A single tryptophan stands out in the target's binding site, a broad aromatic face on a helix, bordered by greasy strand residues on one side and by acidic loops on the other. The target is an AMP-binding protein from unclassified Kitasatospora, possibly one domain of it. The binder is a 92-residue minibinder. Every structure and every outcome described here was computed; nothing was measured in a laboratory.

Target sequence: MRQRLPWPAADFDRRARRTPDAVALHDGEFMLTYRELATARDRLAVEIGRSRVPRGTLVGLRLGHGWLSVVGILGVRKHGCGYLPLDPRHPAARQHRLLRRAGVRHLLTESPDGLALEHLPTLSGRPVRAPVR

Starting binder sequence: DDDDDDDDINVTFKYYDKKEKKFKYLTIRLSDDMDDDEKEKSLKKIKKVSKKKMLYIIRILINIIIIFALDTSPRLKKFRDKLKNLRNKLLA

Co-folded model of the target and the binder:
């Protein structure tokens, strides 16, 4: 399952305007309408902006399959960023190294407590040359 | 009712009721004006399904609340906290 969006991103706005109450996606026994999905996209884009994610950069997406990945893609694009999908089955340390090498400083991930936006530069919080602790 | 659904998010789950041998629907309204009585009613609805289904519903609701209440609703943040507490009890 490597499908990103069930429709081209440019078509989403048209579908949301034309049929806002139609079902846009199913995730098991859960469903979202186009209006709900558009609202989720807009709110996520606002939060990405409030976190000072620079437009024109890449945001890592470590979201499972289903509705969260769709919301993540739409929100990141609405904010003006590209995205780099990650395979959650790979070790976390390998994923962080790849993100660092790609210059990605922000990661959308699903923690046990839900969706979170992480700032990867916090890993570089090394002291200037602190003694061994 | 549906008079305020422009700003409301209604999340509907279809589930199979083993006792009645039929599909039923469970709807949770998420809104800025969700008071404590409505939160408790919603939790009671969730608790009527199986443990596996409760965990699934809780996960979906937590993420919807985070996305739709990221910056605007202390009442939805409180409901999220109640959902997290129930999840933790189920996993303990």
């Amino acid at each position: 399952m490597r499908q990103r969006l069930p429709w081209p991103a440019a078509d989403f706005d048209r579908r949301a305007r034309r049929t806002p109450d139609a079902v846009a996606l199913h995730d098991g026994e859960f469903m979202l309408t186009y209006r709900e999905l558009a609202t989720a996209r807009d709110r996520l884009a606002v939060e990405i902006g409030r976190s000072r994610v620079p437009r024109g950069t890449l945001v890592g997406l470590r979201l499972g399959h289903g509705w969260l990945s769709v919301v993540g893609i739409l929100g990141v694009r609405k904010h003006g960023c590209g995205y780099l999908p990650l395979d959650p089955r790979h070790p976390a340390a390998r994923q962080h190294r790849l993100l660092r090498r790609a210059g990605v400083r922000h990661l959308l991930t699903e923690s046990p407590d839900g969706l979170a936006l992480e700032h990867l530069p916090t890993l570089s919080g090394r002291p200037v040359r602190a003694p061994v602790r | 009712d549906d008079d305020d659904d422009d700003d409301d998010i209604n999340v509907t789950f279809k589930y199979y009721d083993k006792k009645e041998k039929k599909f039923k629907y469970l709807t949770i309204r998420l809104s800025d004006d969700m008071d404590d009585d409505e939160k408790e009613k919603s939790l009671k609805k969730i608790k009527k399904v199986s443990k596996k289904k409760m965990l699934y519903i809780i996960r979906i609701l937590i993420n919807i609340i985070i996305i739709f209440a990221l910056d605007t609703s202390p009442r939805l943040k409180k409901f999220r906290d109640k959902l997290k507490n129930l999840r933790n009890k189920l996993l303990a």

The tryptophan is W67 of the target. In the starting model, binder helix 2 lay across it: I60, I64 and I67 packed on W67, while N63 packed beside them and hydrogen-bonded to target E110 and to the backbone of L115. Binder Y56 and strand residues V11 and F13 covered target F30. At the edges, binder K53, R59, D71 and R87 formed salt bridges with target E29, E110, R50 and D113 respectively. This design was the first template.

### Round 1: D5->E/K53->H/D71->Y/K84->N

D5->E/K53->H/D71->Y/K84->N was predicted to bind far more weakly than the template. K53 and D71 had held salt bridges with target E29 and R50, K84 had packed on D113, and D5 had touched nothing steadily. The model could not place the new binder reliably, so no replacement contacts can be read. Loss of charge pairing at the rim may have contributed, but the four replacements cannot be separated. The template was kept.

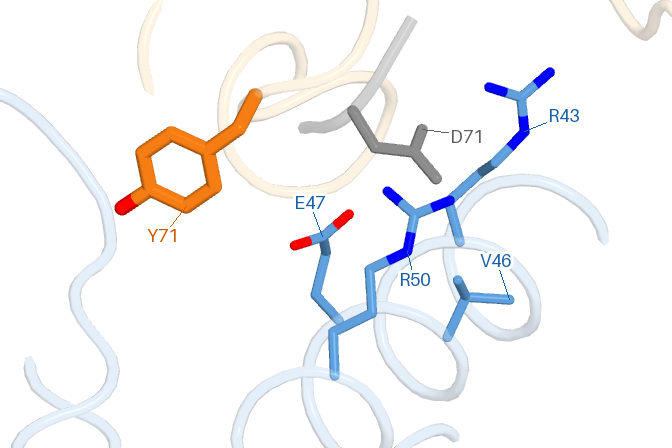
Close-up of D71->Y, with the old side chain gray, the new one orange, and target residues R43, V46, E47 and R50 blue. The close-ups each come from a single predicted structure, whose polar contacts are dashed; only those that persist from model to model count as bonds in the text.

### Round 2: N63->D

With N63->D, in the middle of helix 2, the modelled interaction became far weaker. N63 had packed on target W67, L68 and G114 and hydrogen-bonded to E110 and the L115 backbone. No dependable placement emerged for the aspartate version. A likely reason is charge: aspartate would bring a negative group close to target E110, also negative. The starting design remained the template.

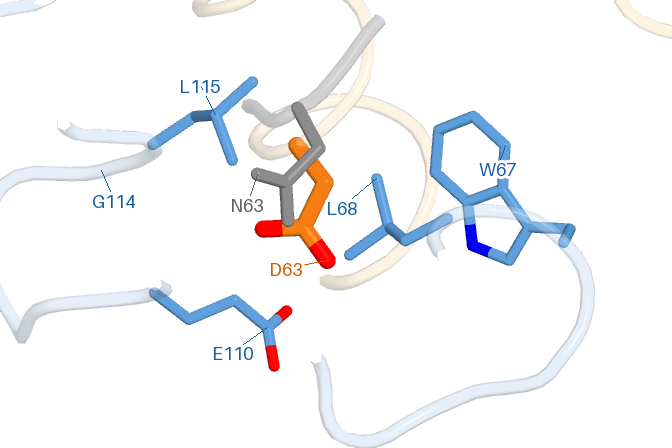
Close-up of N63->D beside target residues W67, L68, E110, G114 and L115.

### Round 3: N63->T

N63->T, tried on the same template, also caused a large fall in predicted affinity. The asparagine's contacts with W67, L68, G114, E110 and L115 were again the ones at stake, and again the model settled on no trustworthy arrangement. Threonine is uncharged, so repulsion cannot be the whole story at this position; its shorter side chain, lacking the amide, probably cannot replace what asparagine did. The template did not change.

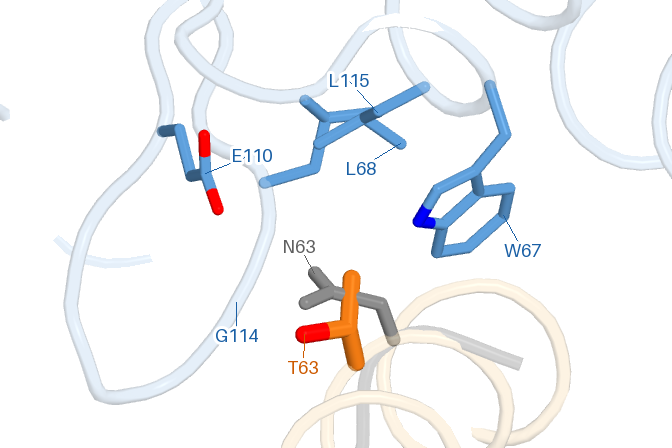
Close-up of N63->T beside target residues W67, L68, E110, G114 and L115.

### Round 4: F13->Y/Y56->F/I62->L/R87->L

F13->Y/Y56->F/I62->L/R87->L was predicted to bind much worse than the template. Y56 had packed on target F30 and hydrogen-bonded to the backbone of D27, E29 and F30; R87 had paired with D113 and hydrogen-bonded to the P112 backbone. F13 packed on F30, and I62 only grazed D113 and G114. The variant's position on the target was too uncertain to interpret. Phenylalanine and leucine cannot make the polar contacts of Y56 and R87, a plausible cause, though no single replacement can be blamed. The starting design stayed in place.

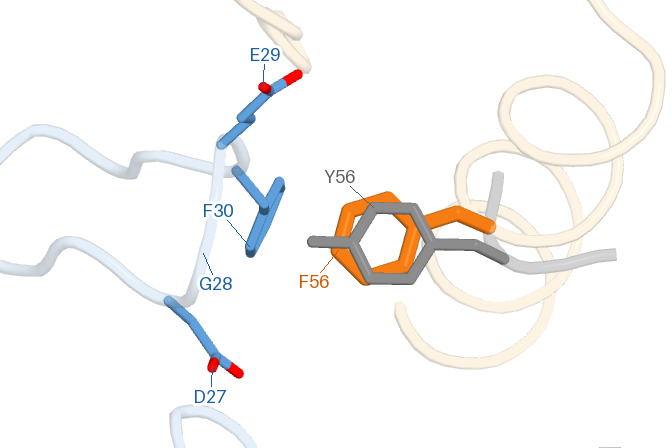
Close-up of Y56->F beside target residues D27, G28, E29 and F30.

### Round 5: F68->W

F68->W, near the end of helix 2, left predicted affinity about where it was. Phenylalanine had packed on target T39, A40 and R43; tryptophan packed on T39 alone. The hydrogen bond from the binder's backbone at this position to R43 persisted. Keeping an aromatic ring and that backbone bond may have offset the lost packing. The replacement was not carried forward.

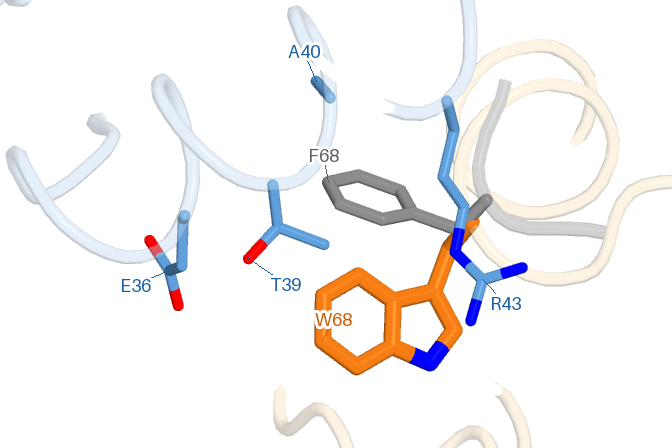
Close-up of F68->W beside target residues E36, T39, A40 and R43.

### Round 6: K53->Y

K53->Y, at the start of the helix 2 contact surface, produced no appreciable change in the modelled interface. The lysine's salt bridge with target E29 disappeared, and tyrosine found no steady partner. Binder F13 also lost its packing on F30. The salt bridge therefore seems to have counted for little in the prediction. The template was still the starting design.

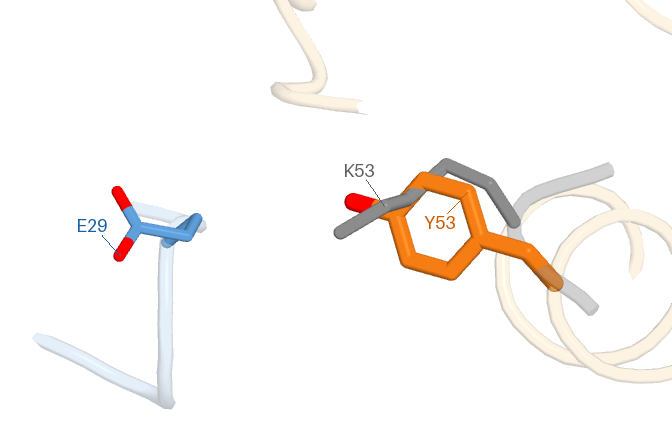
Close-up of K53->Y beside target residue E29.

### Round 7: L70->S

L70->S, in the loop after helix 2, was predicted to bind more tightly than the template. Leucine had packed on target E47, whereas serine made only a marginal contact with R43, and F13 no longer packed on F30. The listed contacts thus do not explain the gain; a small polar residue may simply suit this loop better than an oily one. The L70->S design became the new template.

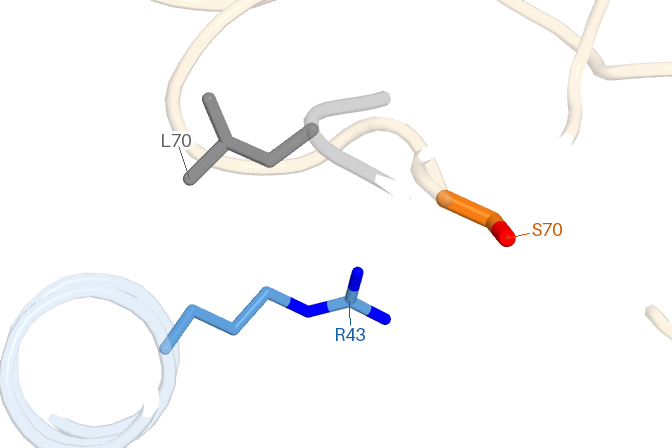
Close-up of L70->S near target residue R43, with the old binder laid onto the new pose.

### Round 8: K14->E/R59->M/A69->V/R87->M

K14->E/R59->M/A69->V/R87->M made the modelled interaction far weaker. In the template, R59 paired with target E110 and R87 with D113, while K14 lightly touched E29 and A69 lightly touched R43. The variant had no reliably predicted position. The set removed positive charge from an acidic part of the target, which probably hurt, but the share of each replacement is unknown. The L70->S design remained the template.

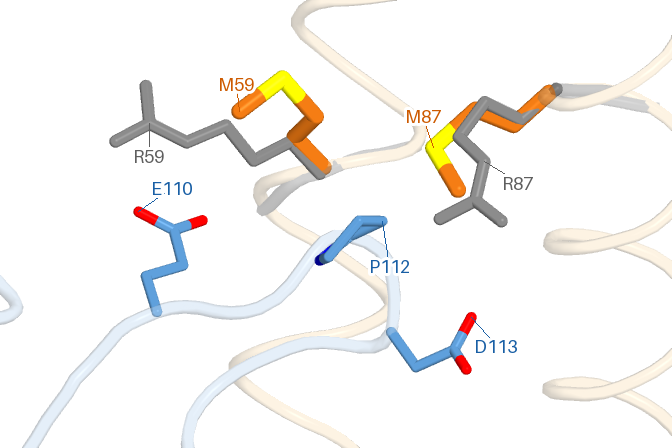
Close-up of R59->M and R87->M near target residues E110, P112 and D113, with the variant laid onto the earlier design's pose.

### Round 9: N63->T

N63->T, now tested alongside S70, was again predicted to bind far more weakly. The template's N63 still packed on target W67 and L68 and hydrogen-bonded to E110 and the L115 backbone. As before, threonine left the model without a convincing placement. The better loop did not rescue the replacement, in keeping with a need for asparagine's longer, polar side chain. The template was unchanged.

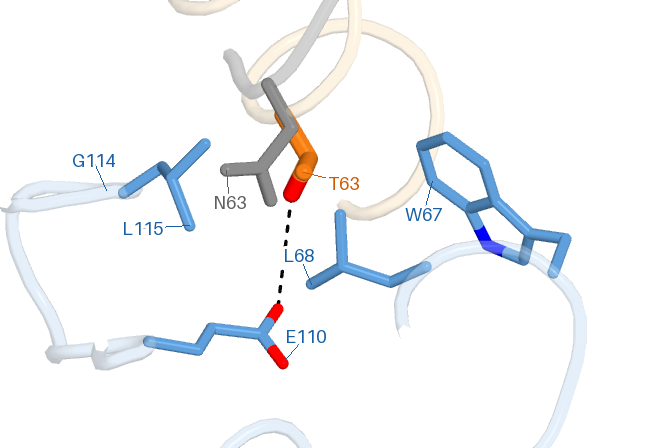
Close-up of N63->T, in the design carrying S70, beside target residues W67, L68, E110, G114 and L115.

### Round 10: K14->R/Y56->W/I60->M/I64->F

K14->R/Y56->W/I60->M/I64->F brought a steep drop in predicted affinity, although this time the contacts could be read. R14 gained packing and a salt bridge with target E29, K84 gained a salt bridge with D113, and F64 added L32 to its packing on F30 and W67. Against that, W56 packed on F30 but lost the tyrosine's hydrogen bond to the D27 backbone, and M60 kept W67 but lost F30. The losses at 56 and 60 may have outweighed the gains, though the round cannot apportion them. The template held.

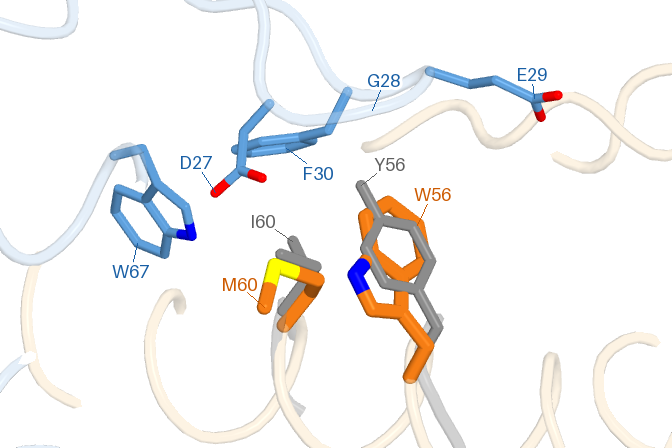
Close-up of Y56->W and I60->M beside target residues D27, G28, E29, F30 and W67.

### Round 11: K14->E/R59->E/I62->P/I67->L

K14->E/R59->E/I62->P/I67->L was predicted to bind far worse. R59 had paired with target E110, I67 had packed on A40, W67 and L115, K14 had brushed E29, and I62 had brushed D113 and G114. No placement of the variant could be trusted. Proline commonly disrupts helices, and I62 lies within helix 2, so damage to the binder's own fold is one possible cause among several. The L70->S design was retained.

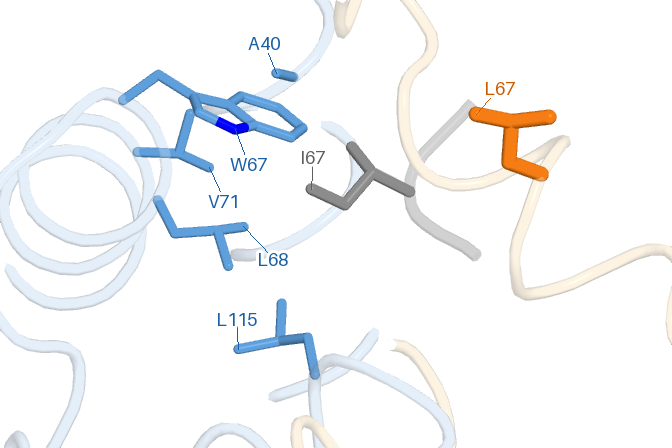
Close-up of I67->L near target residues A40, W67, L68, V71 and L115, with the variant laid onto the earlier design's pose.

### Round 12: I60->M/N63->H/I67->M/D71->E

I60->M/N63->H/I67->M/D71->E greatly weakened the predicted binding. I60 and I67 had packed on target W67, with I60 also reaching F30 and I67 reaching A40 and L115; N63 sat between them, and D71 paired with R50. The model offered no secure arrangement afterwards. Changing several side chains around W67 at once probably spoiled their fit, but the responsible one cannot be identified. The template stayed the same.

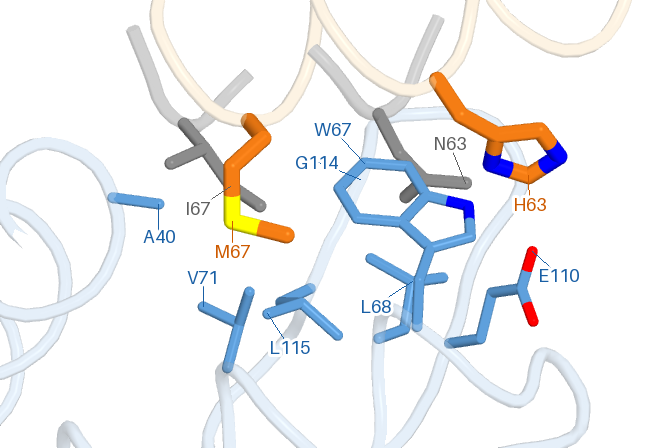
Close-up of N63->H and I67->M beside target residues A40, W67, L68, V71, E110, G114 and L115.

### Round 13: I66->Y

With I66->Y, on helix 2 facing a target loop, the modelled interface deteriorated. Isoleucine had packed on target G114; tyrosine instead packed on L115 and hydrogen-bonded to its backbone. I62 gained packing on D113, and the salt bridge to D113 passed from R87 to K84. The new contacts did not compensate, perhaps because a large ring fits poorly against this part of the loop. The L70->S design remained the template.

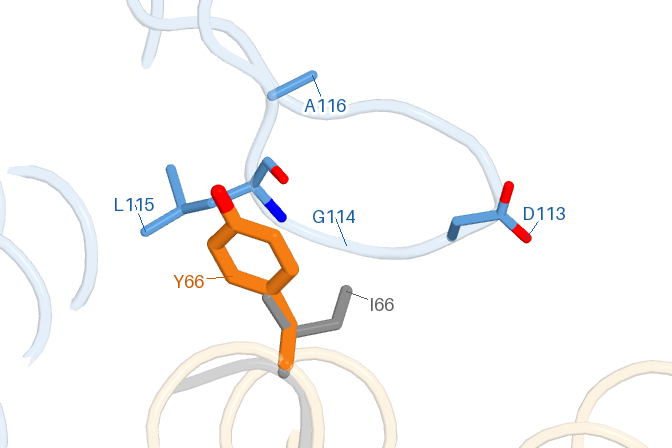
Close-up of I66->Y beside target residues D113, G114, L115 and A116.

### Round 14: I9->F/V11->F/K53->M/I66->S

I9->F/V11->F/K53->M/I66->S raised predicted affinity above the template's. On strand 1, F9 gained packing on target T39, and F11 extended V11's contact with F30 to L32 and E36. M53 exchanged a salt bridge with E29 for packing on it. S66 kept G114 and added a hydrogen bond to the L115 backbone. D7 newly paired with R43, F13 packed on F30, and the backbones of K14 and E29 hydrogen-bonded, while contacts from K84 and R87 to the acidic loop were lost. Broader aromatic cover from strand 1 may have helped, but the credit is shared. This design became the template.

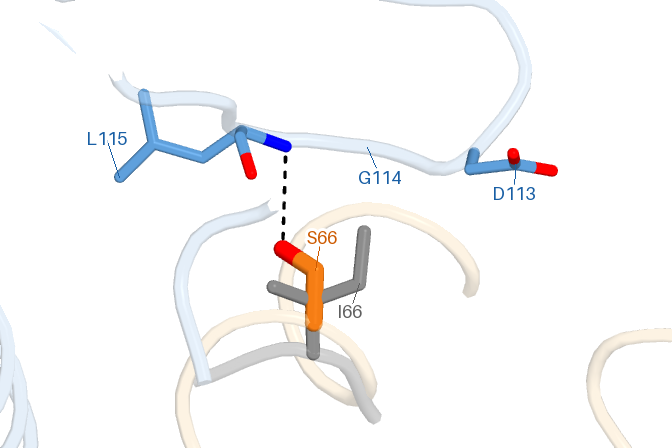
Close-up of I66->S beside target residues D113, G114 and L115.

### Round 15: R80->F

R80->F, on helix 3, was predicted to bind more weakly than the new template. Arginine had hydrogen-bonded to the backbone of target D113; phenylalanine packed on D113 instead. An oily ring is probably a poor substitute for a positive, polar side chain beside an acidic residue. R80 was kept.

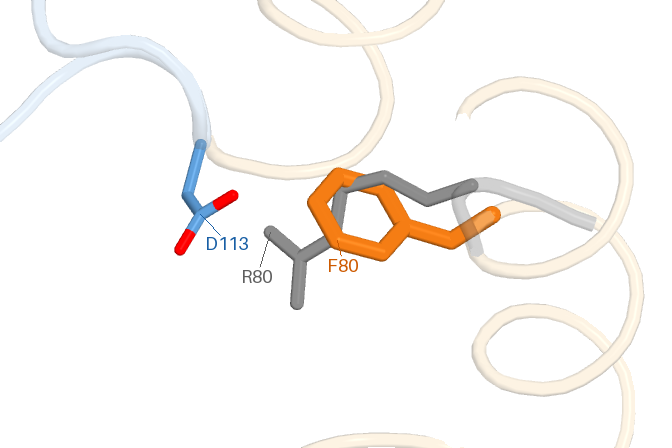
Close-up of R80->F beside target residue D113.

### Round 16: F9->T

F9->T, on strand 1, lowered predicted affinity. The phenylalanine's packing on target T39 vanished and threonine made no steady contact, although S66 gained packing on L115. The smaller side chain probably could not reach across as phenylalanine did. The template therefore kept F9.

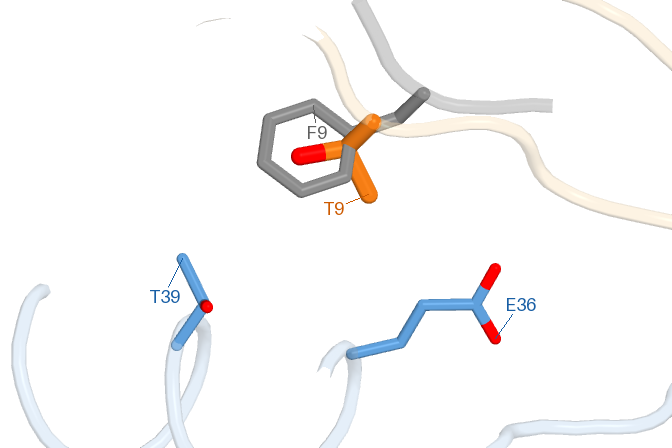
Close-up of F9->T beside target residues E36 and T39.

### Round 17: F68->Y

F68->Y strengthened the modelled interaction. Tyrosine still packed on target T39 and A40, and the binder's backbone still hydrogen-bonded to R43. Packing on R43 was lost, but the new side chain hydrogen-bonded to the backbone of E36. That added polar contact, on a ring of similar size, is the likely source of the gain. The design with Y68 became the template.

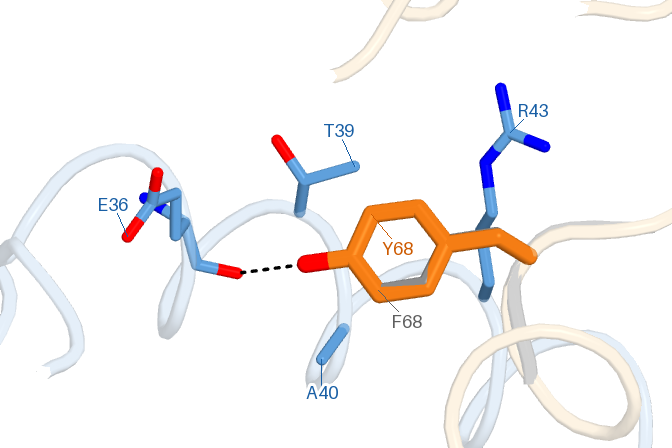
Close-up of F68->Y beside target residues E36, T39, A40 and R43.

### Round 18: F13->Y/Y56->H/I60->Y/N63->Y

F13->Y/Y56->H/I60->Y/N63->Y was predicted to bind worse, and the binder shifted on the target. Y13 still packed on F30. H56 kept F30 and hydrogen-bonded to W67, but gave up the tyrosine's backbone hydrogen bonds. Y60 packed on L32, E36 and W67, while Y63 lost E110 and the L115 backbone as hydrogen-bonding partners. I64 no longer packed on F30 or W67. The added bulk may have pushed helix 2 out of its earlier fit, though the four replacements were not tested apart. The template was not replaced.

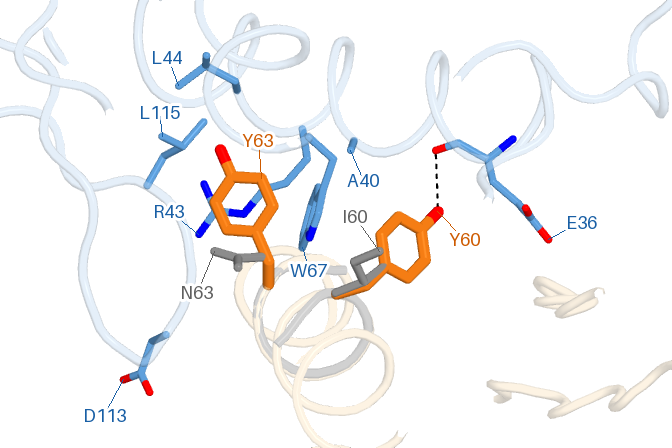
Close-up of I60->Y and N63->Y near target residues E36, A40, R43, L44, W67, D113 and L115, with the old binder laid onto the new pose.

### Round 19: D32->K

D32->K, in a binder loop, was predicted to bind about as well as the template. Neither aspartate nor lysine had a steady target contact. Small changes appeared elsewhere, with T12 packing on target M31 and R59 on E110. The distance of position 32 from the target plausibly explains its indifference. D32 was kept.

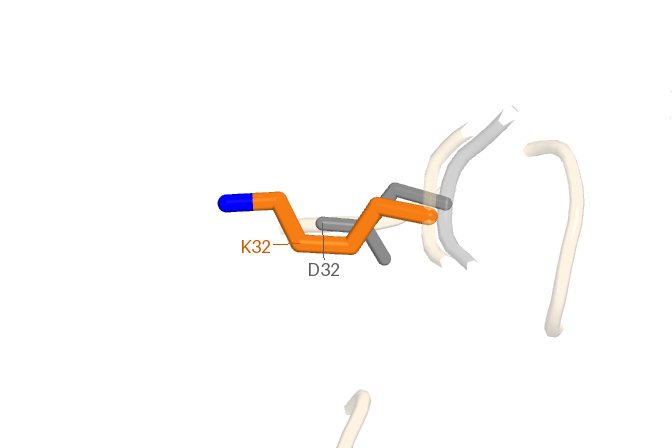
Close-up of D32->K, where no target residue is close enough to be drawn.

### The final design

The best design was the one reached with F68->Y. It differs from the start by I9->F, V11->F, K53->M, I66->S, F68->Y and L70->S, and is predicted to bind far better.

Final binder sequence: DDDDDDDDFNFTFKYYDKKEKKFKYLTIRLSDDMDDDEKEKSLKKIKKVSKKMMLYIIRILINIISIYASDTSPRLKKFRDKLKNLRNKLLA

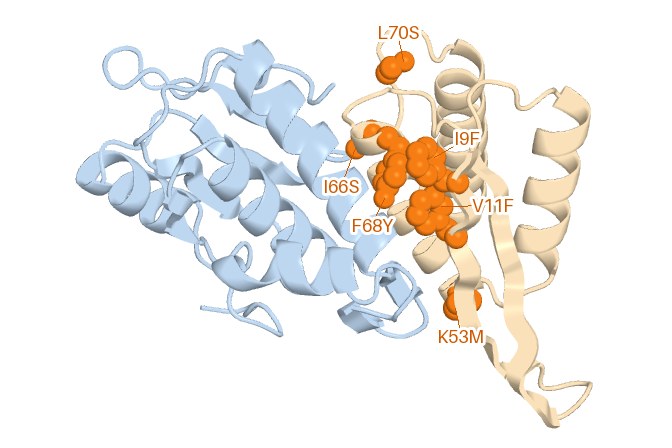
The whole final complex, with the target pale blue, the binder pale orange, and the side chains that differ from the start shown as orange spheres.

### What this target wants from a binder

The predictions favor a helix that lays branched, oily side chains on target W67 and F30, as I60, I64 and I67 do. Replacements there were tried only in groups, and all those groups did worse, so the preference for isoleucine is suggestive. Among them, N63 is the clearest requirement: aspartate and threonine each failed alone, and histidine and tyrosine fared badly in company. An uncharged amide that can reach E110 and the L115 backbone appears to suit this spot.

Y56 combines packing on F30 with hydrogen bonds to nearby backbone. Phenylalanine, tryptophan and histidine all appeared in weaker designs, but never alone. Position 68 favors an aromatic residue, with tyrosine ahead of phenylalanine and tryptophan no better than phenylalanine. On strand 1, phenylalanine at 9 is supported by its direct comparison with threonine; phenylalanine at 11 is supported only as part of a group.

Facing the acidic E110 and D113, positive side chains are the safer choice. R80 was better than phenylalanine, while the cases for R59 and R87 rest on grouped replacements. Near G114, tyrosine at 66 was unfavorable, and serine belonged to a successful group. Serine at 70 was favored over leucine. Position 53 looks tolerant, since losing its salt bridge to tyrosine cost little.

The predictions advise against acidic side chains near E110, bulky residues at 66, and crowded multiple changes around W67. They also warn against judging a design by its new contacts alone: some replacements gained contacts and still lost predicted affinity.